# Mutating a helical minibinder against a bacterial monooxygenase

The starting design is an 88-residue minibinder that rests its third and fourth helices on a mostly helical face of its target, the antibiotic biosynthesis monooxygenase from a Syntrophomonadaceae bacterium. All structures and binding outcomes here come from computation, not measurement.

Target sequence: MITVISELSLKPGKLSVFIEGWAEIVEEYRKEPACHAYNVFVDKNNENVCFMIGKWDDEQAYQNHLESPAYKRAYTYSIGWLTREPETVICRKVI

Starting binder sequence: MSRIEELAEEFLEKHSEEISGEALVEAFGELAEEMLEIAEDEEDEREVSKQMGKIIAAIAEPFKRAGEDVDELYREIVRAFAEVYRRQ

Backbone model:
Amino acid sequence: MITVISELSLKPGKLSVFIEGWAEIVEEYRKEPACHAYNVFVDKNNENVCFMIGKWDDEQAYQNHLESPAYKRAYTYSIGWLTREPETVICRKVI
Amino acid sequence: MSRIEELAEEFLEKHSEEISGEALVEAFGELAEEMLEIAEDEEDEREVSKQMGKIIAAIAEPFKRAGEDVDELYREIVRAFAEVYRRQ
Repeated sequence: MITVISELSLKPGKLSVFIEGWAEIVEEYRKEPACHAYNVFVDKNNENVCFMIGKWDDEQAYQNHLESPAYKRAYTYSIGWLTREPETVICRKVI
Repeated sequence: MSRIEELAEEFLEKHSEEISGEALVEAFGELAEEMLEIAEDEEDEREVSKQMGKIIAAIAEPFKRAGEDVDELYREIVRAFAEVYRRQ
């Protein structure tokens, strides 16, 4: 099992409108058999930064997700609201 | 149905059998410009993003089944949309 953390940097003042569109996306991701958890967080001290944190079976399951229509929908929805490309870290649990 | 939703449906009907990736990239960019011209507020802009995402999802699966590498086409389409949006 791996944890994938994606940082999305939003244009100033866009969080409240932008995040409403992610509700359906998160529901869709959570229905994927390989997705064990998917949650969205906001930096408490910087409302322009969101973290999407997902737990996946393995790296192959995550790569399959990246090729899915659901992922392409989410990326296309998001990209116009961001100041830069999303940054993603693939993590293994150590503790 | 909003005018943005109507434009998205018309686009999908018109291009449901489109084979040329270059023509599709151009059509997608033109659609994005048209939708953003009629958008009046941030709620409309979110609806544009929602509809563009639905269109991308709708076309991604058919190209993959045809055995074509659609990753480059997808990236070009999304880049065209992001560029139009950035000009706002």

On binder helix 3, Glu42 and Arg46 form salt bridges with target Lys14 and Glu20, respectively. Binder Glu45, Arg46 and Ser49 gather around the target's aromatic pair, Tyr77 and Trp81, while Ile56 and Ala57 cover the region of target Pro69, Lys72 and Thr76. Helix 4 lays Tyr74, Val78, Phe81, Ala82 and Tyr85 along the target from Lys72 to Gly80.

Each variant is built from and compared with the reference, the best design so far.

## 1. Ser49→Ala and Ala60→Leu

Binder Ser49 lies against target Tyr77 and hydrogen-bonds to Trp81, while binder Ala60 only grazes target Lys72. The variant is predicted to bind far worse, so the starting design remains the reference.

No reliable bound arrangement emerges. Alanine lacks serine's hydrogen-bonding hydroxyl, and leucine adds bulk at the rim, so either mutation could be responsible.

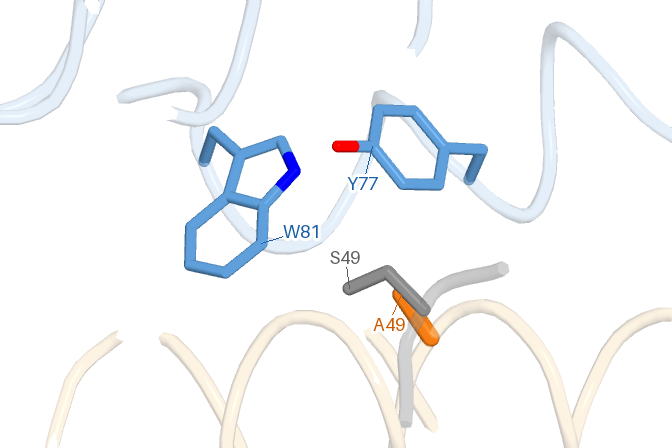
Ser49→Ala, with the old side chain in gray, the new one in orange, and target Tyr77 and Trp81 in blue. In every panel, a dashed line is a polar contact in that particular model; the text goes by what most predictions agree on, which may be fewer bonds.

## 2. Arg46→Lys and Tyr85→Val

Besides pairing with target Glu20, binder Arg46 hydrogen-bonds to the Val17 backbone and contacts Val17, Tyr77 and Trp81. Binder Tyr85 covers target Gly80. Predicted binding is essentially unchanged, and neither mutation is kept.

Lys46 loses the backbone bond but retains the salt bridge and aromatic contacts, and Val85 still reaches Gly80. A long, positively charged side chain seems to supply most of what position 46 needs.

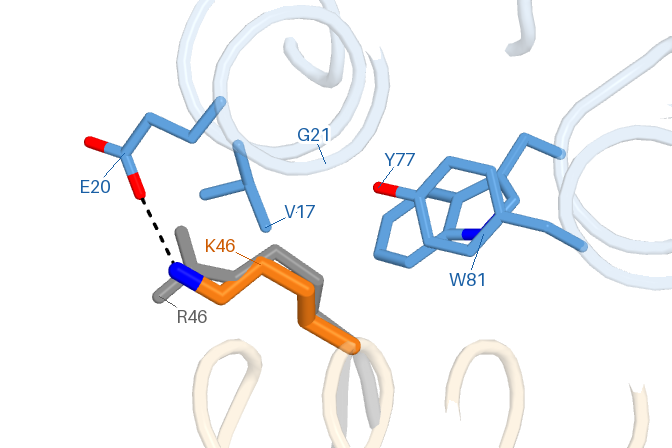
Arg46→Lys among target Val17, Glu20, Tyr77 and Trp81.

## 3. Glu42→Asp and Ala82→Arg

Binder Glu42 touches target Val17 and pairs with Lys14, and binder Ala82 meets target Ile79. This variant is a better predicted binder and becomes the reference.

Asp42 preserves the glutamate's contacts. Arg82 still meets Ile79 and adds a salt bridge to target Glu85, while binder Glu43 no longer sits near the like charge of target Glu20. Improved charge matching probably helps, although the two mutations' contributions cannot be separated.

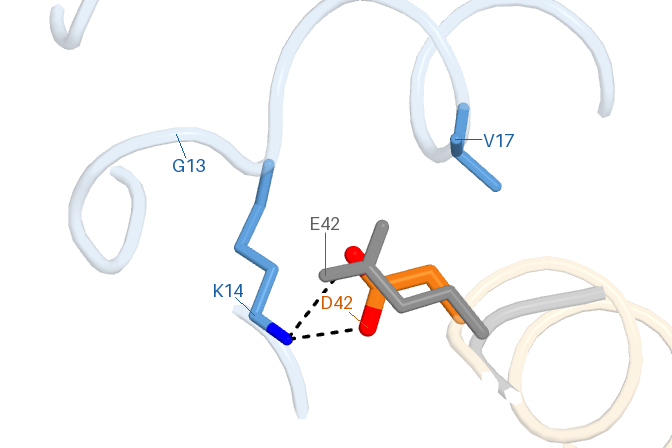
Glu42→Asp beside target Gly13, Lys14 and Val17.

## 4. Arg46→Gln and Gly53→Asp

Binder Arg46 spans target Val17, Glu20 and the aromatic pair, whereas binder Gly53 makes only faint contact with target Arg73 and Thr76. The combination is computed to be strongly unfavorable and is discarded.

The complex is too uncertain for its contacts to be read. Glutamine cannot form the Glu20 salt bridge, and aspartate may force a charge into a space that only fits glycine.

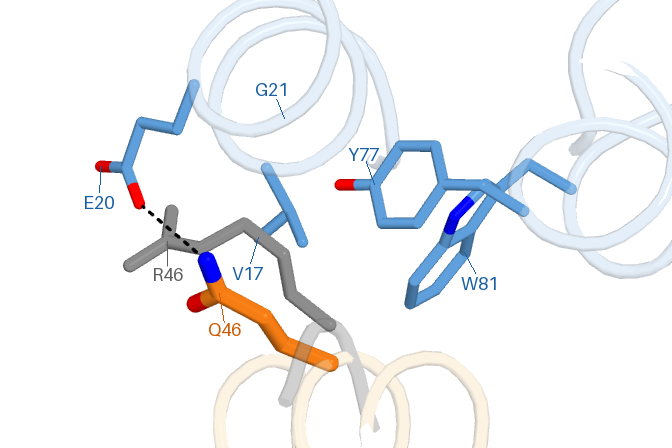
Arg46→Gln with target Val17, Glu20, Tyr77 and Trp81.

## 5. Tyr85→Phe

The ring of binder Tyr85, near the end of helix 4, rests over target Gly80. Without its hydroxyl, the design is predicted to bind better, and Phe85 joins the reference.

Phe85 keeps the Gly80 contact and also reaches target Trp81. As the only mutation, it can take the credit. A wholly nonpolar ring likely settles more easily against the tryptophan, with no hydroxyl needing water or a partner.

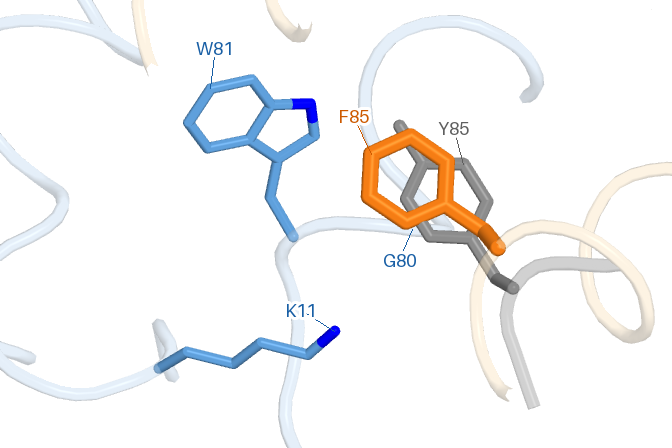
Tyr85→Phe near target Lys11, Gly80 and Trp81.

## 6. Asp42→Leu and Gly53→Gln

Binder Asp42 pairs with target Lys14 and touches Val17, and binder Gly53 skims target Arg73 and Thr76. The result is a much poorer predicted binder, so the reference stands.

The binder finds no dependable placement. Leucine would leave Lys14 without its acidic partner, and glutamine at position 53 might hold the helices apart.

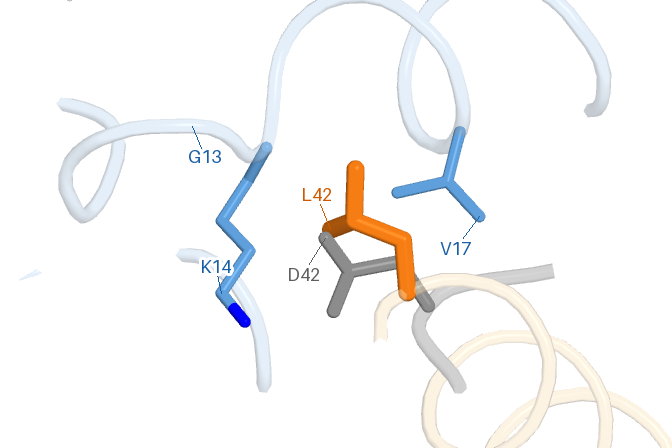
Asp42→Leu next to target Gly13, Lys14 and Val17.

## 7. Arg46→Tyr and Phe85→Tyr

Binder Arg46 links target Glu20 and Val17 with the aromatic pair, while binder Phe85 contacts target Gly80 and Trp81. Predicted binding is far worse, and both mutations are dropped.

There is no trustworthy complex to inspect. Earlier references accommodate Tyr85 at a smaller cost, so suspicion falls mainly on Tyr46, a rigid, neutral ring replacing a flexible cation.

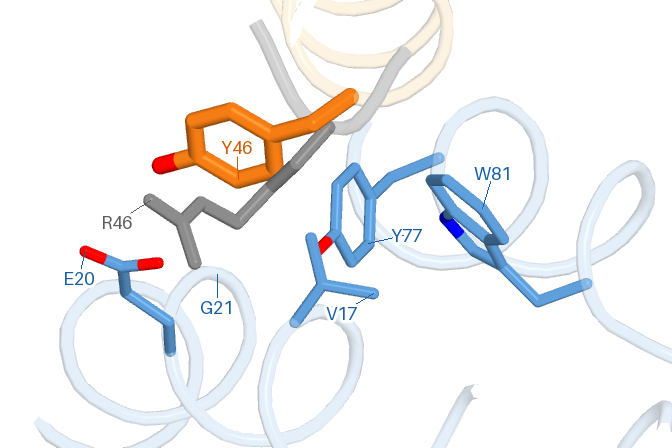
Arg46→Tyr amid target Val17, Glu20, Tyr77 and Trp81.

## 8. Ser49→Asn

Binder Ser49 fits against target Tyr77 and hydrogen-bonds to Trp81. On this reference, asparagine is computed to be highly unfavorable, and serine stays.

No well-defined binding mode results. Asparagine can also form hydrogen bonds, but its larger amide may require neighboring residues to adjust, making its effect dependent on the surrounding sequence.

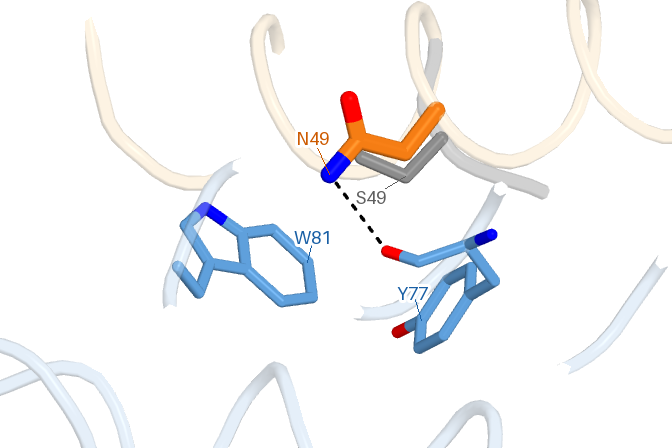
Ser49→Asn facing target Tyr77 and Trp81.

## 9. Ile56→Val and Tyr74→Phe

Binder Ile56 and Tyr74 both lean on target Lys72, and Ile56 also meets target Thr76. The variant is predicted to bind better, and both mutations pass into the reference.

Val56 keeps the same partners. Phe74 gains contact with target Tyr75, and binder Val78 now reaches target Ile79. Trimming these side chains may let helix 4 fit more closely, though neither mutation is tested alone.

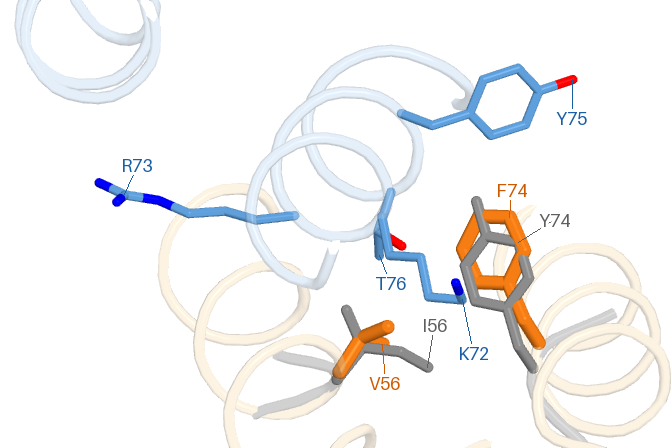
Tyr74→Phe and Ile56→Val with target Lys72, Arg73, Tyr75 and Thr76.

## 10. Arg46→Lys and Ala60→Val

Binder Arg46 engages target Glu20, the Val17 backbone and the aromatic pair. Binder Ala60 now just brushes target Pro69. The variant is predicted to bind about as well as the reference, which is retained.

Lys46 again keeps the salt bridge without the backbone bond. Val60 reaches target Lys72, but that lysine loses its contact with binder Val56 and its salt bridge with binder Asp71. Binder Glu43 also approaches Glu20 again. Gains and losses plausibly cancel.

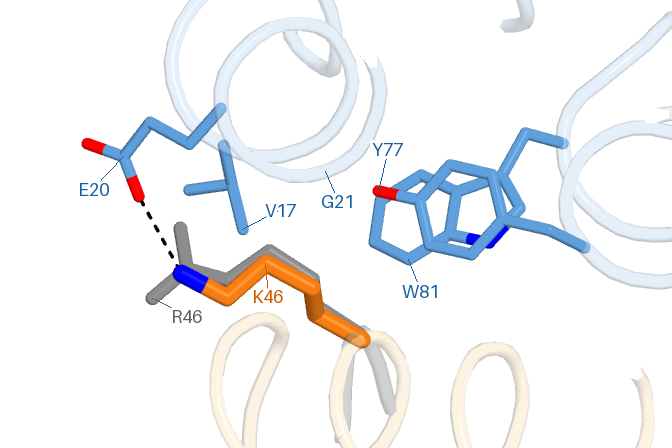
Arg46→Lys alongside target Val17, Glu20, Tyr77 and Trp81.

## 11. Ser49→Asn and Ala60→Val

Binder Ser49 sits at the target's aromatic pair, and binder Ala60 lies at the edge of target Pro69. Together the mutations give a poorer predicted binder and are set aside.

Asn49 touches both rings and bonds to the Tyr77 backbone, while Val60 meets target Lys72. Binder Glu45 trades its packing against Trp81 for a hydrogen bond and pairs with target Lys14. However, binder Asp42 no longer nestles against Lys14, Arg46 loses its backbone bond, and Glu43 nears target Glu20. This rearrangement may cost more than it returns.

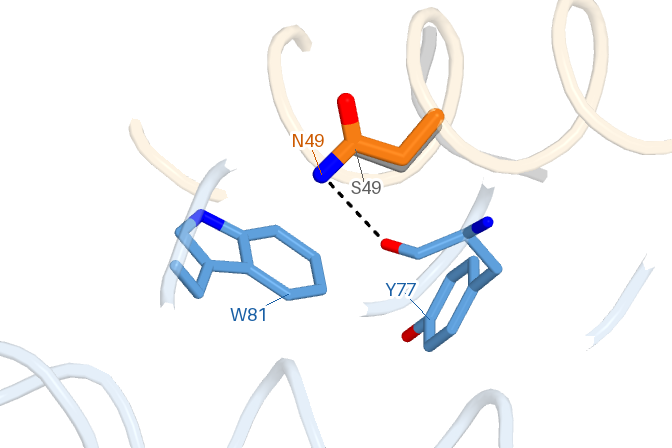
Ser49→Asn beside target Tyr77 and Trp81.

## 12. Glu45→Phe and Lys50→Ile

Binder Glu45 rests against target Trp81. Binder Lys50 contacts target Tyr77 and forms a salt bridge with Glu24. The pair of mutations is computed to be roughly neutral and is not adopted.

Phe45 and Ile50 keep the respective aromatic contacts, but the salt bridge disappears. Added hydrophobic surface may offset that loss, or the bridge may contribute little.

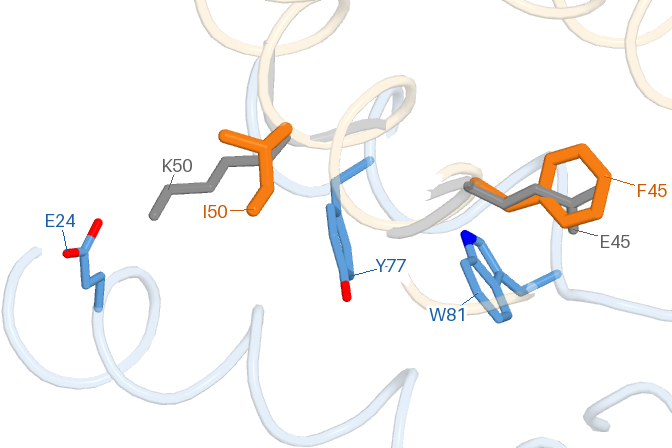
Lys50→Ile and Glu45→Phe near target Glu24, Tyr77 and Trp81.

## 13. Ser49→Gly

Binder Ser49 contacts target Tyr77 and hydrogen-bonds to Trp81. With glycine there, the design is predicted to bind worse, and the reference holds.

Gly49 hardly reaches Tyr77 and makes no bond to Trp81. This suggests that serine's small side chain does useful work, although glycine's tendency to destabilize helices could also contribute.

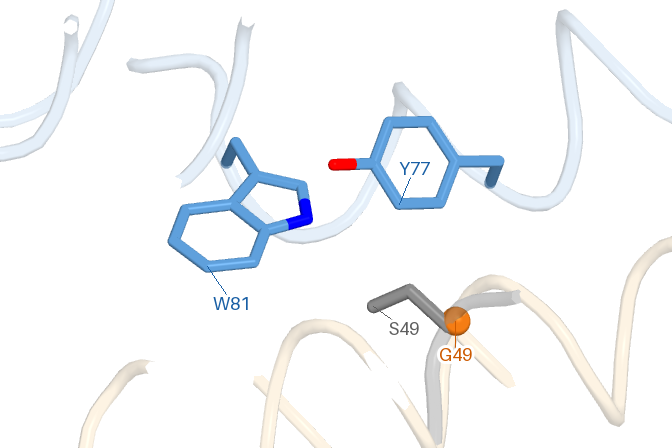
Ser49→Gly opposite target Tyr77 and Trp81.

## 14. Phe28→Tyr and Lys54→Arg

Phe28, on binder helix 2, has only marginal contact with target Thr76, as binder Lys54 does with target Arg73. Predicted binding hardly moves, and the reference is unchanged.

Both replacements remain just as peripheral. These conservative mutations probably matter little because they neither create nor remove a substantial interaction.

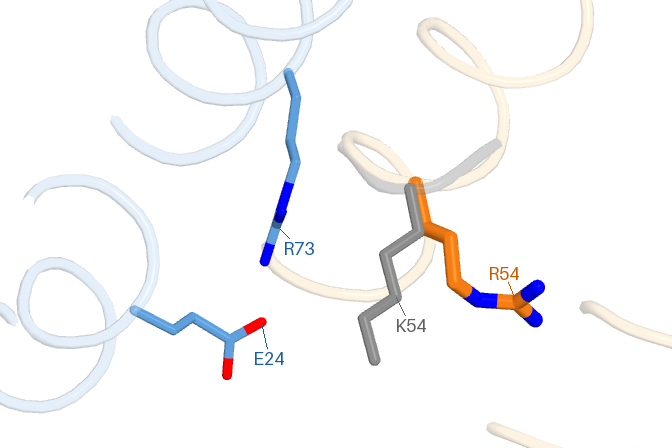
Lys54→Arg with target Glu24 and Arg73.

## 15. Lys50→Arg and Met52→Gln

Binder Lys50 pairs with target Glu24 and lies along Tyr77, while binder Met52 scarcely meets target Thr76. This variant is a far poorer predicted binder and is not carried forward.

Its position on the target is unresolved, so contacts offer no explanation. Arginine preserves the charge, which makes Gln52 a plausible suspect: replacing a nonpolar methionine could disturb the binder's own packing.

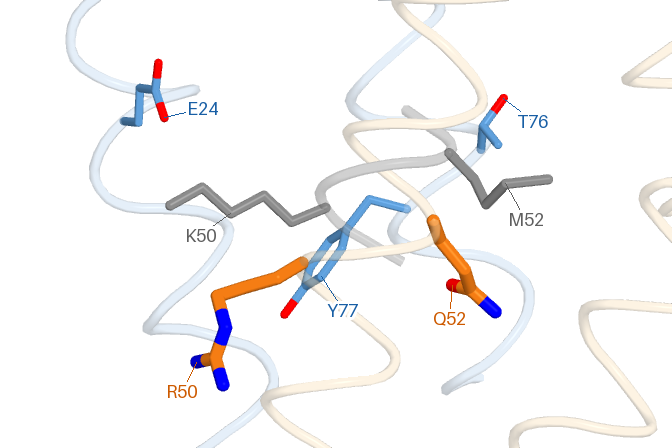
Lys50→Arg and Met52→Gln beside target Glu24, Thr76 and Tyr77.

## 16. Ser49→Asn and Lys54→Asn

Binder Ser49 engages target Tyr77 and Trp81, and binder Lys54 lightly brushes target Arg73. The variant is a comparable predicted binder, so the reference remains.

Asn49 bonds to the Tyr77 backbone, with the same neighboring rearrangement as in variant 11. Asn54 adds a hydrogen bond to Arg73 and removes a positive charge near it. That may compensate for a cost at position 49, but Asn54 is not tested alone.

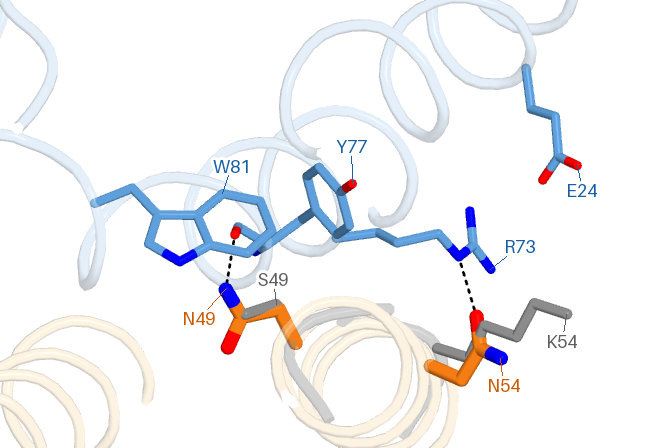
Ser49→Asn and Lys54→Asn with target Glu24, Arg73, Tyr77 and Trp81.

## 17. Asp42→Ile and Val56→Trp

Binder Asp42 pairs with target Lys14 beside Val17, and binder Val56 fits against target Lys72 and Thr76. The mutations are computed to be very unfavorable, and neither is retained.

No convincing complex is predicted. Isoleucine removes the charge facing Lys14, and tryptophan may be too large for a site that accommodates valine or isoleucine.

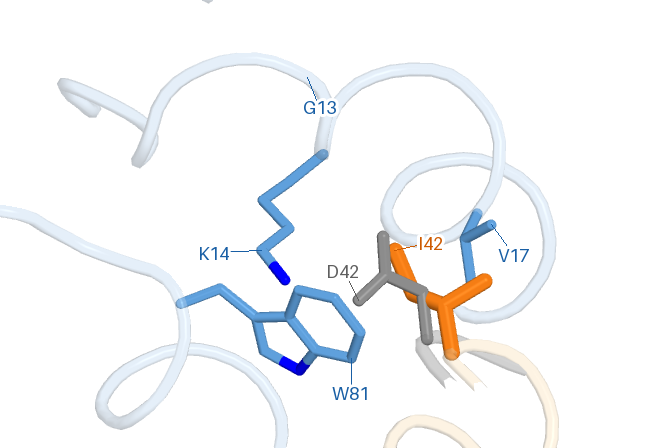
Asp42→Ile near target Gly13, Lys14, Val17 and Trp81.

## 18. Ser49→Asn and Phe74→Ile

Binder Ser49 meets the target's aromatic pair, while binder Phe74 contacts target Lys72 and Tyr75. The design is predicted to bind much worse and does not replace the reference.

Asn49 bonds to the Tyr77 backbone but misses Trp81, and Ile74 loses Tyr75. Much of the rearrangement in variant 11 recurs, and binder Lys50 also loses its salt bridge to target Glu24. Losses on both helices likely add up.

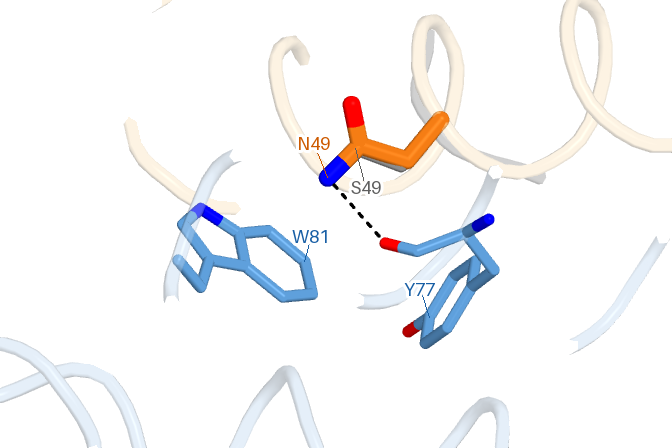
Ser49→Asn next to target Tyr77 and Trp81.

## The resulting design

The best design overall is variant 9, which carries Glu42→Asp, Ile56→Val, Tyr74→Phe, Ala82→Arg and Tyr85→Phe. It is predicted to bind far better than the starting design, with a confidently modelled interface.

Final binder sequence: MSRIEELAEEFLEKHSEEISGEALVEAFGELAEEMLEIAEDDEDEREVSKQMGKIVAAIAEPFKRAGEDVDELFREIVRAFREVFRRQ

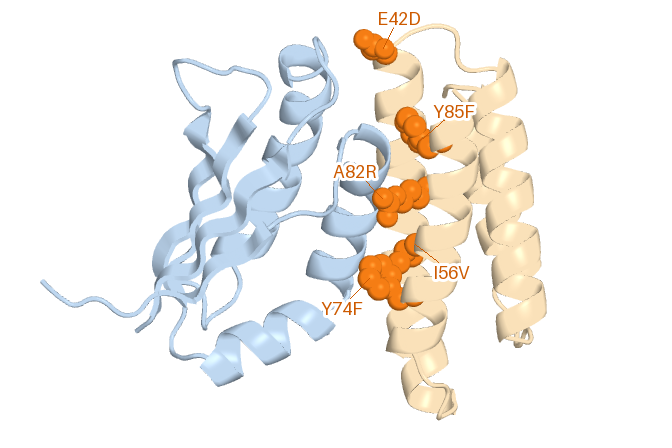
The whole final complex, with the target in pale blue, the binder in pale orange, and side chains that differ from the start as orange spheres.

## What this target wants from a binder

On binder helix 3, the predictions favor complementary charges: an acid at 42 for target Lys14, and arginine or lysine at 46 to pair with target Glu20 while lying across Val17, Tyr77 and Trp81. Serine is the preferred residue at binder position 49, small enough to fit beside Tyr77 yet able to bond to Trp81. Position 56 suits a modest aliphatic side chain.

On binder helix 4, they favor nonpolar coverage, with Phe74 against target Lys72 and Tyr75, Phe85 against target Gly80 and Trp81, and Val78 and Phe81 in between. Binder Arg82 combines contact with target Ile79 and a salt bridge to target Glu85. Of the retained mutations, only Phe85 has its predicted benefit shown in isolation.

The predictions argue against replacing binder Ser49, since even asparagine at best breaks even alongside another mutation. They also disfavor variants that neutralize 42 or 46, enlarge Gly53, make Met52 polar, put tryptophan at 56 or remove the ring at 74, although these warnings all come from paired mutations. Conservative changes at the fringe, such as those at binder positions 28 and 54, are expected to make little difference.